# Reading a minibinder's interface with CutC

The starting design is a 66-residue minibinder modelled against CutC, a copper homeostasis protein from Paenibacillus. It lays its first strand alongside the target's first strand and rests a helix beside the pair.

Target sequence, possibly a single domain: MILEVIATCAEDAVVAEAHGADRLELVTAVTEGGLTPGIGLVRQVVKSVNIPVHVMVRPHSRSFLYSEADIRTMEEEARAIEDAGAAGIVFGALTADRRIDEAALARILAASGGMNVTFHRAFDELASLPQGLHTLLRRTPG

Starting binder: MMTLKELKKFAKELGKELDLDDDSVMSVPKDDGNDKYSHAYVYPEIKNEDGKKIRVESFDVDLEDQ

A model of the two together, with the target as the first chain:
């Protein structure tokens, strides 16, 4: 099992690496459950550590139901995060009936380029975990 | 509460005890700004009978009692 540390600043990221973290998850707004950090922080952290940096892509905490404008924001964030040299992103999107939003998933996967993509704890809210897993396996061939 | 050094050992032992795939993740948020952690999220993966990795439902671990 790998040890991932959730970090919100570069100082904590460096300390986590020095103390043996295998990976970072970079977020802001921890009181909201973690939102997309600013690109300046992403760039600083990626330059400050040698372990993989995964970055949250989550524009708001109101729900996992995203508007078209939300998805366009997430696409732009994913592209900027890859350009910054992050190793991956963390994201999740659901439909109102608690299924994976496959259209959003396809768009975010396309925007992520060569990065790893993790579907976060929104997975645990699915109406059918076996069907959700099947959906993710078809779209993420890893 | 646990340090990262203690957590790294704990994550290895837990993954072995539960027979989790090496790519399974223990994810920890900081409680205060030092290297002390009271809570962890575990994202377990296992291999099925066909050798395919399956993500199972995540669970929480309270580290204050460790």
């Amino acid at each position: 099992m790998i040890l991932e540390v959730i970090a919100t600043c570069a100082e904590d990221a460096v300390v986590a690496e020095a103390h043996g973290a295998d990976r970072l998850e970079l977020v802001t707004a921890v009181t909201e459950g973690g939102l997309t950090p600013g690109i300046g922080l992403v760039r600083q952290v990626v330059k400050s550590v040698n372990i993989p940096v995964h970055v949250m892509v989550r524009p708001h905490s109101r729900s996992f139901l995203y508007s078209e404008a939300d998805i366009r924001t997430m696409e732009e964030e994913a592209r900027a995060i890859e350009d910054a040299g992050a190793a991956g992103i963390v994201f999740g999107a659901l439909t109102a009936d608690r299924r994976i939003d496959e259209a959003a998933l396809a768009r975010i996967l396309a925007a992520s380029g060569g990065m790893n993509v993790t579907f976060h704890r929104a997975f645990d809210e699915l109406a059918s975990l076996p069907q959700g897993l099947h959906t993710l396996l078809r779209r993420t061939p890893g | 509460m646990m340090t990262l050094k203690e957590l790294k050992k704990f994550a290895k032992e837990l993954g072995k005890e539960l027979d989790l795939d090496d790519d399974s993740v223990m994810s920890v948020p900081k409680d205060d700004g030092n290297d002390k952690y009271s809570h962890a999220y575990v994202y377990p993966e296992i291999k099925n009978e066909d050798g395919k990795k399956i993500r199972v439902e995540s669970f929480d671990v309270d580290l204050e009692d460790q």

Binder S24, M26 and V28 form backbone hydrogen bonds along target I2, E4 and I6. The binder's helix covers target M1, L3 and V5, while its later strands reach toward target F119 and R121.

All structures and shifts in binding here come from computation, not experiment. Each design is ranked by predicted binding against the parent, the best design so far.

## K8H

Binder K8, on the helix, hydrogen-bonds to the backbone of target G20 and forms a salt bridge with target D22. Can histidine stand in?

Prediction: The design ranks about level with the parent, so K8 stays. Histidine gives up the salt bridge, keeps the G20 bond and touches target L3, suggesting that the bridge is replaceable.

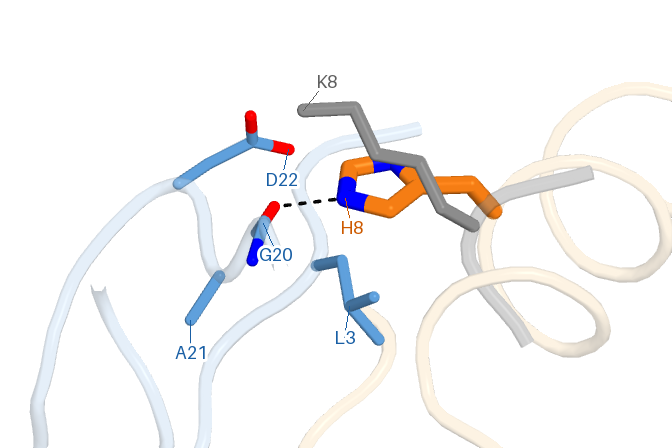
K8H near target L3, G20 and D22, with the old side chain gray, the new one orange and target residues blue. The close-ups each come from a single predicted structure, whose polar contacts are dashed; the description keeps to bonds found in a majority of the models.

## K8L

What if the same lysine, beside target G20 and D22, becomes leucine?

Prediction: It ranks far lower, and the binder cannot be placed reliably. Lysine and histidine can both donate a side-chain hydrogen bond to G20 and leucine cannot, which may be the difference.

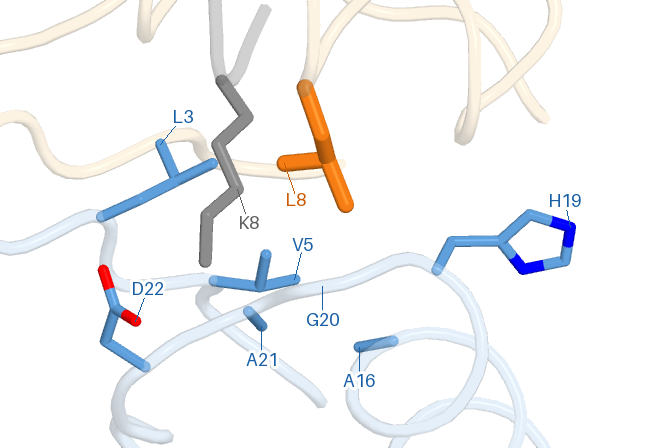
K8L among target L3, H19, G20 and D22.

## S24M

Binder S24, in the loop before the first strand, pairs its backbone with target I2. How does methionine fare here?

Prediction: The design ranks lower. The backbone bond survives and methionine meets target M1, but binder R55 loses its bond to target F119 and binder V25 leaves target E4. Those losses may outweigh the gain.

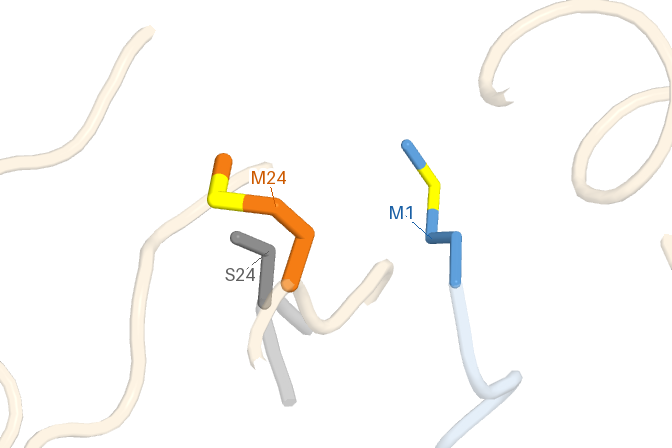
S24M beside target M1.

## V28A + V42I

On the binder's first strand, V28 lies against target L3 and V5; on its second, V42 touches target M1. What follows from shrinking one and enlarging the other?

Prediction: The pair ranks lower. I42 still touches M1, while A28 keeps its backbone bonds but loses the hydrophobic contacts. That loss is a plausible cause, though neither change is tested alone.

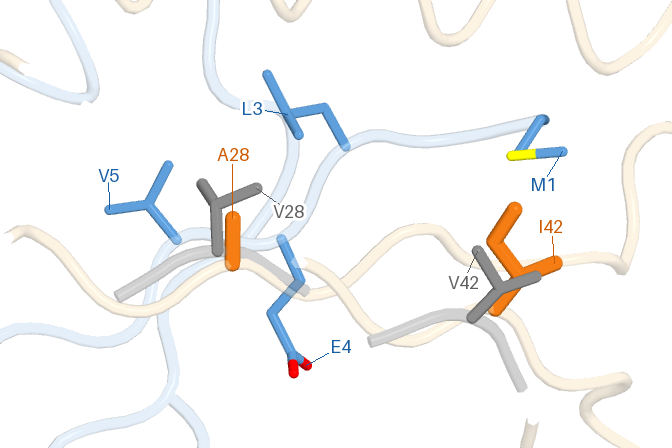
V28A + V42I with target M1, L3, E4 and V5.

## G15P + S27K

Binder G15, in the helix, grazes target M1, and S27, in the first strand, hydrogen-bonds to target E4. What do proline and lysine bring?

Prediction: Together they rank lower, although P15 contacts M1 and K27 forms a salt bridge with target E25. The E4 hydrogen bond is gone, and proline may strain the helix; either could be responsible.

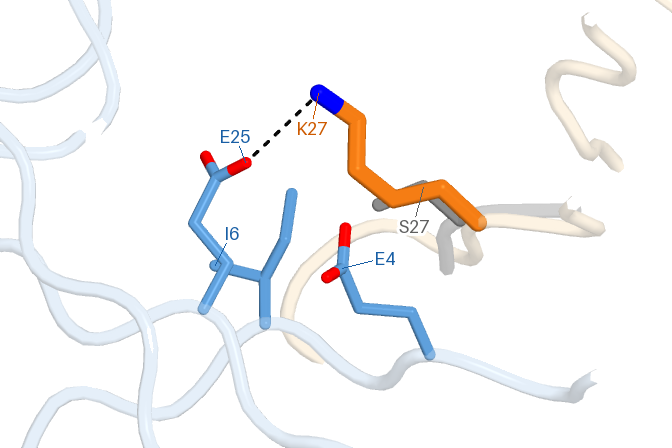
S27K with target E4, I6 and E25.

## L4K + L20R + E57A

Binder L4, in the helix, nestles against target V5, A16 and H19. In the binder's loops, L20 brushes target M1 and E57 touches target L129. Where does this combination land?

Prediction: It ranks far lower, with no dependable binding arrangement. Putting charges beside hydrophobic target residues is a likely cost, but the changes cannot be separated.

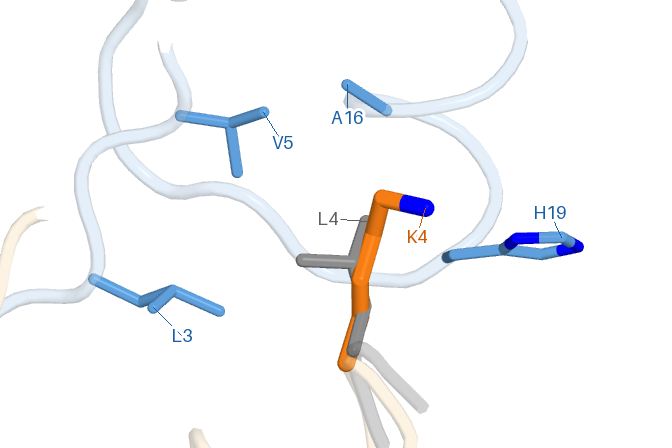
L4K with target L3, V5, A16 and H19.

## V28I

Binder V28 sits against target L3 and V5. What does one more carbon do?

Prediction: Isoleucine ranks lower. It keeps valine's contacts, but binder V25 slips from target I2 and binder Y37 from target V5. Taken with the alanine design, this suggests a site sized for valine.

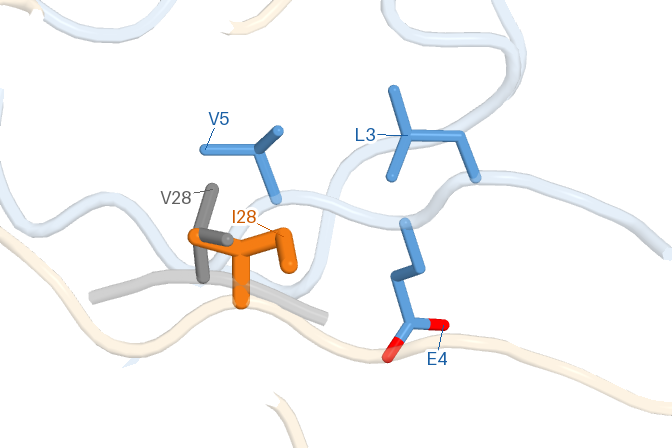
V28I beside target L3, E4 and V5.

## R55Y

Binder R55, on the fourth strand, hydrogen-bonds to the backbone of target F119. What happens with an aromatic side chain here?

Prediction: The design ranks higher and becomes the parent. Y55 lies against target R23, N116 and T118, and its backbone pairs with target V117 and F119. A neutral ring probably suits the neighborhood of R23 better than another positive charge, letting the strands align. Elsewhere, binder A11 gains a backbone bond with target M1.

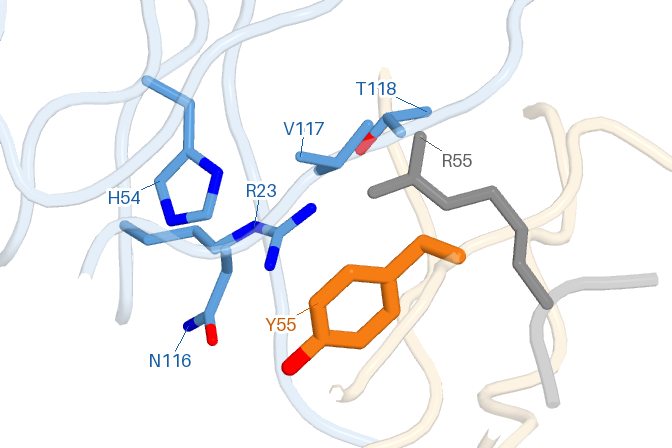
R55Y with target R23, N116, V117 and T118, the old binder overlaid on the new pose.

## V25N

Binder V25, on the first strand, now touches target I2, E4 and R23. Does this partly charged setting suit asparagine?

Prediction: The change ranks far lower. N25 hydrogen-bonds to R23 but loses E4, and binder A11 releases target M1. Valine's hydrophobic, branched shape favors strands and seems worth more than the new bond.

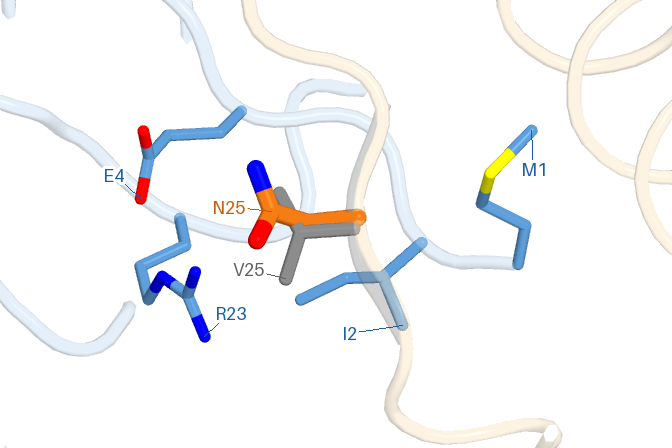
V25N with target M1, I2, E4 and R23.

## P29M + K36E + E57F

These are all binder loop positions. P29 skims target I6, K36 has no lasting target contact, and E57 now pairs with target F119 and touches target H120 and R121. How do the replacements compare?

Prediction: They rank higher, and all pass into the new parent. M29 settles against I6, while F57 keeps the F119 backbone bond and spreads across target H120, R121 and D124. E36 finds no steady partner. Fuller packing may explain the gain, but no single change can be credited.

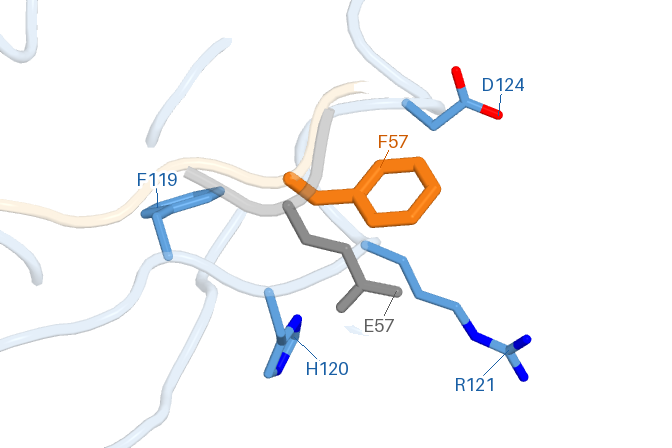
E57F with target F119, H120, R121 and D124.

## S27P + D35Q + K52R

Binder S27 bonds to target E4, and loop residue D35 now has no steady partner. Binder K52, on the fourth strand, touches target L109 and hydrogen-bonds to target S112, G113 and M115. What comes of changing all three?

Prediction: The design ranks far lower and yields no trustworthy pose. Proline is a natural suspect, since it removes serine's hydroxyl and can distort the paired strand, though arginine may also fit poorly.

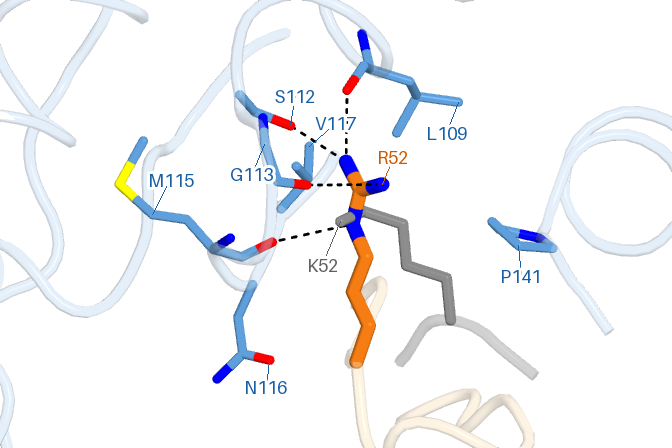
K52R with target L109, S112, G113 and M115.

## V25N in the current parent

With M29, E36 and F57 in place, binder V25 still meets target I2, E4 and R23. How does asparagine do in this background?

Prediction: Again it ranks far lower, this time without a reliable placement. The changes elsewhere apparently cannot make up for losing valine.

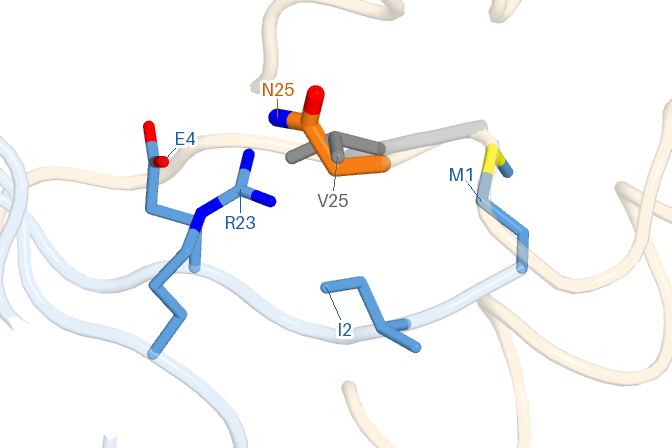
V25N beside target M1, I2, E4 and R23.

## K5I + S27P

Binder K5, on the helix, only brushes target H19, while S27 holds its hydrogen bond to target E4. What do isoleucine and proline do together?

Prediction: This pair ranks far lower, and its position on the target is uncertain. Both S27P designs end this way, which strengthens the case against that proline without isolating it.

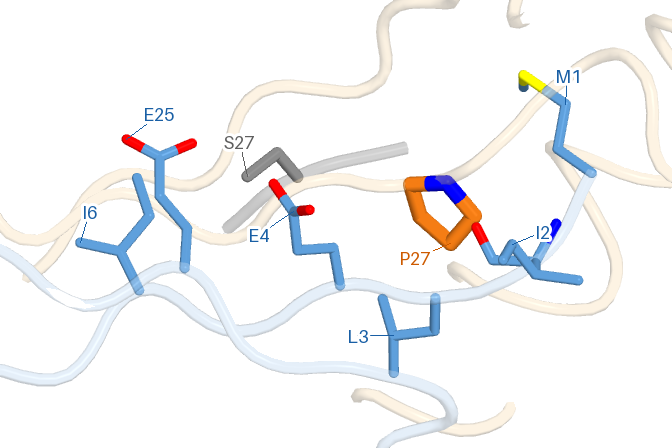
S27P near target E4, I6 and E25, the variant overlaid on the earlier design's pose.

## L14H + K53L

Binder L14, on the helix, leans on target M1. K53, on the binder's fourth strand, grazes target N116 and V117. What if the first turns polar and the second hydrophobic?

Prediction: The result ranks far lower. L53 reaches target T118, but H14 loses M1, and binder A11 no longer bonds to it. Disturbing the hydrophobic shelter around M1 may be the main cost.

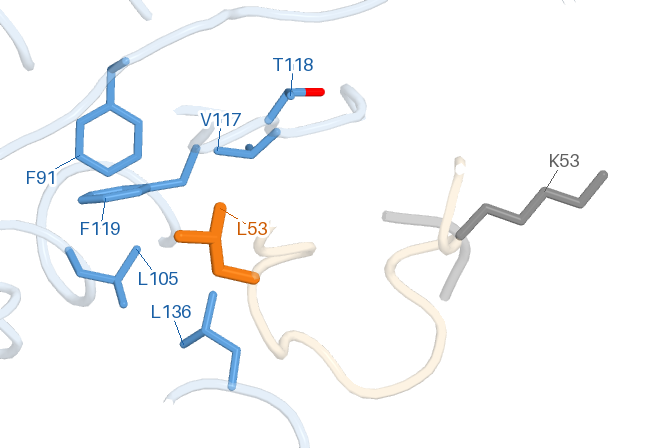
K53L with target V117, T118 and F119, the old binder overlaid on the new pose.

## M29F + N48V

Binder M29 rests on target I6, and N48, on the third strand, on target L137. How do phenylalanine and valine perform?

Prediction: They rank far lower. F29 touches target I6 and V30, but V48 makes only glancing contacts. The binder shifts, and its L4 and K8 leave target L3. Either change might force that movement.

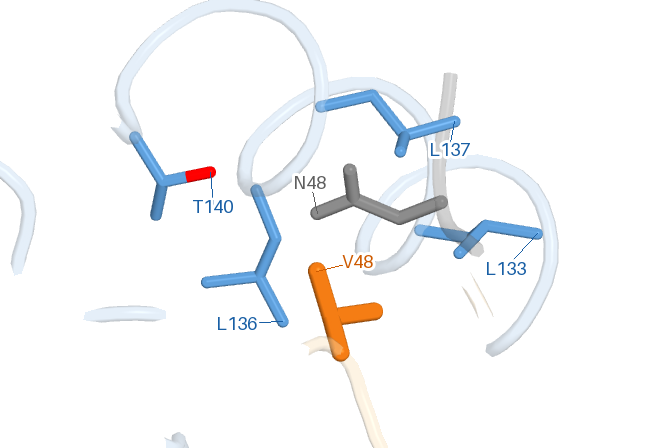
N48V with target L133, L136, L137 and T140, the old binder overlaid on the new pose.

## V28Q + Y43A + Y55A

Binder V28 covers target L3 and V5, second-strand Y43 covers target T118 and H120, and Y55 covers target R23, N116 and T118. What happens with glutamine and two alanines?

Prediction: The design ranks far lower, with no convincing complex. Losing both rings while placing an amide on a hydrophobic patch probably undermines both paired strands, in unknown shares.

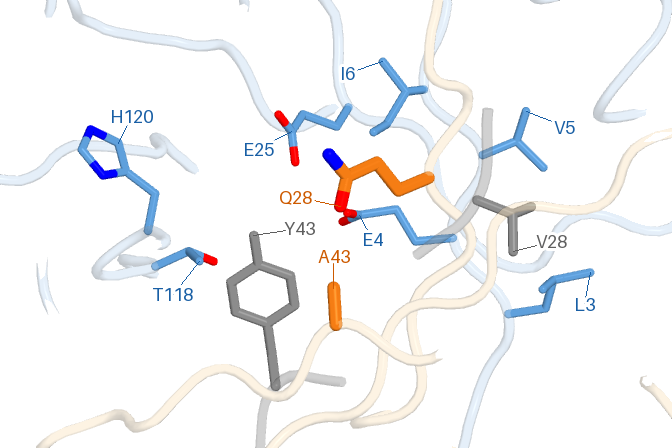
V28Q + Y43A with target L3, V5, T118 and H120, the variant overlaid on the earlier design's pose.

## N34D + F59K

Neither binder N34, in a loop, nor F59, on the fifth strand, keeps steady contact with the target. Does changing them matter?

Prediction: The pair ranks higher and becomes the parent. Neither new residue holds a target contact, so the interface offers no explanation. An effect on the binder's own fold or surface is possible.

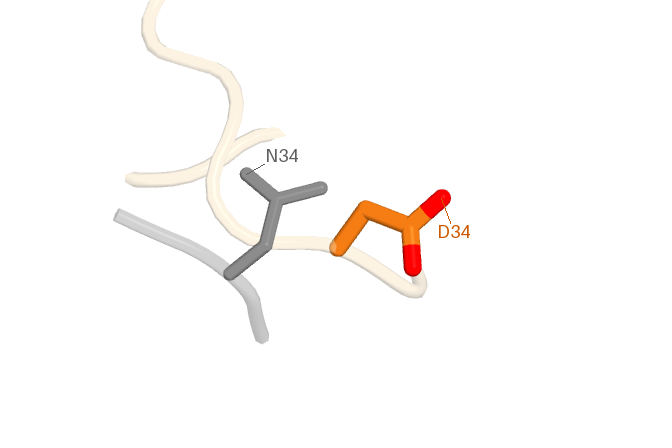
N34D, with no target residue near enough to draw.

## E13K + V25N + S58H

Binder E13, in the helix, and S58, in the fifth strand, lack lasting target contacts here, while V25 meets target I2, E4 and R23. How does this trio rank?

Prediction: Far lower than the parent. K13 and H58 stay unengaged, N25 bonds to R23, and binder A11 loses its bond with target M1. The resemblance to V25N alone points to asparagine.

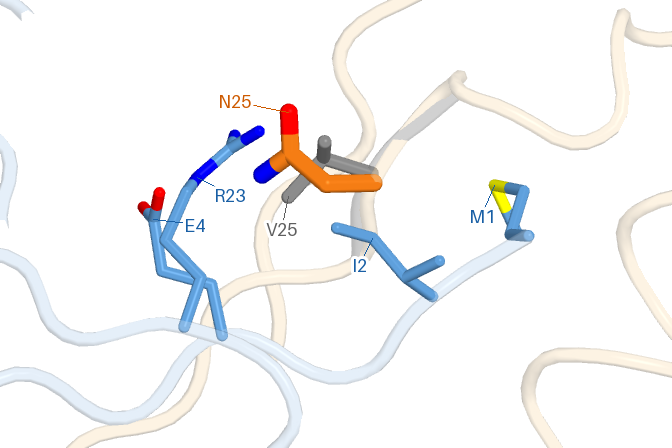
V25N among target M1, I2, E4 and R23.

## K5H + G15V + L20S

In the binder's helix, K5 skims target H19 and G15 skims target M1, which loop residue L20 now presses against. What does this combination do?

Prediction: It ranks far lower. V15 touches M1, but H5 and S20 hold no steady contact, binder V42 leaves M1, and binder A11 loses its bond there. A disrupted pocket around M1 is the likely reason, whichever change causes it.

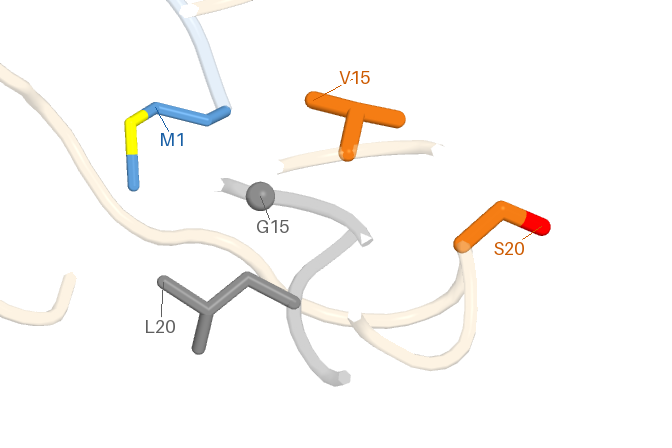
G15V + L20S around target M1, the old binder overlaid on the new pose.

## The resulting design

The best design overall carries P29M + N34D + K36E + R55Y + E57F + F59K. It ranks far higher than the start, and its interface is predicted with confidence.

Final binder: MMTLKELKKFAKELGKELDLDDDSVMSVMKDDGDDEYSHAYVYPEIKNEDGKKIYVFSKDVDLEDQ

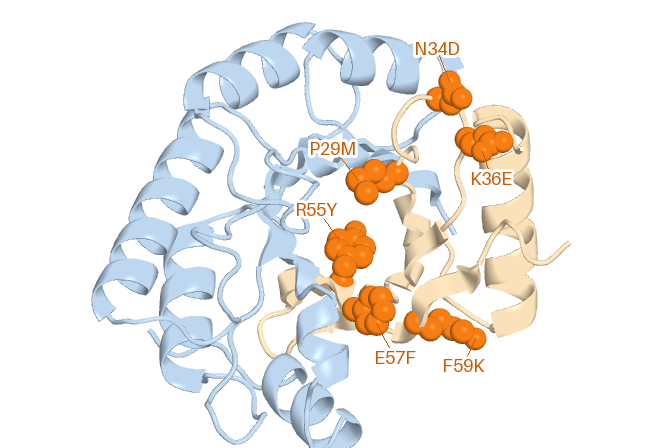
The whole final complex, with the target pale blue, the binder pale orange and side chains that differ from the start as orange spheres.

## What does CutC want from a binder?

The predictions favor backbone pairing along two target strands. Against target I2 to I6, binder positions 24 to 28 do best with valines at 25 and 28 and serine retained at 27. Nearby, the favored designs surround target M1 with binder A11, L14, L20, M26 and V42, keep L4 hydrophobic, and offer target G20 a hydrogen-bond donor at position 8.

Against target V117 to R121, the predictions favor aromatic side chains. Binder Y55 has the clearest support, while Y43 and F57 are tested only in combinations. Binder K52 supplies hydrogen bonds around target S112, and D50 forms a salt bridge with target R139, though their separate worth is untested.

The predictions disfavor leucine at binder position 8, methionine at 24, asparagine at 25 and isoleucine at 28. Combined changes also warn against proline in the first strand and polar replacements around target M1. A new hydrogen bond or salt bridge is not expected to help if it costs the packing that supports the paired strands.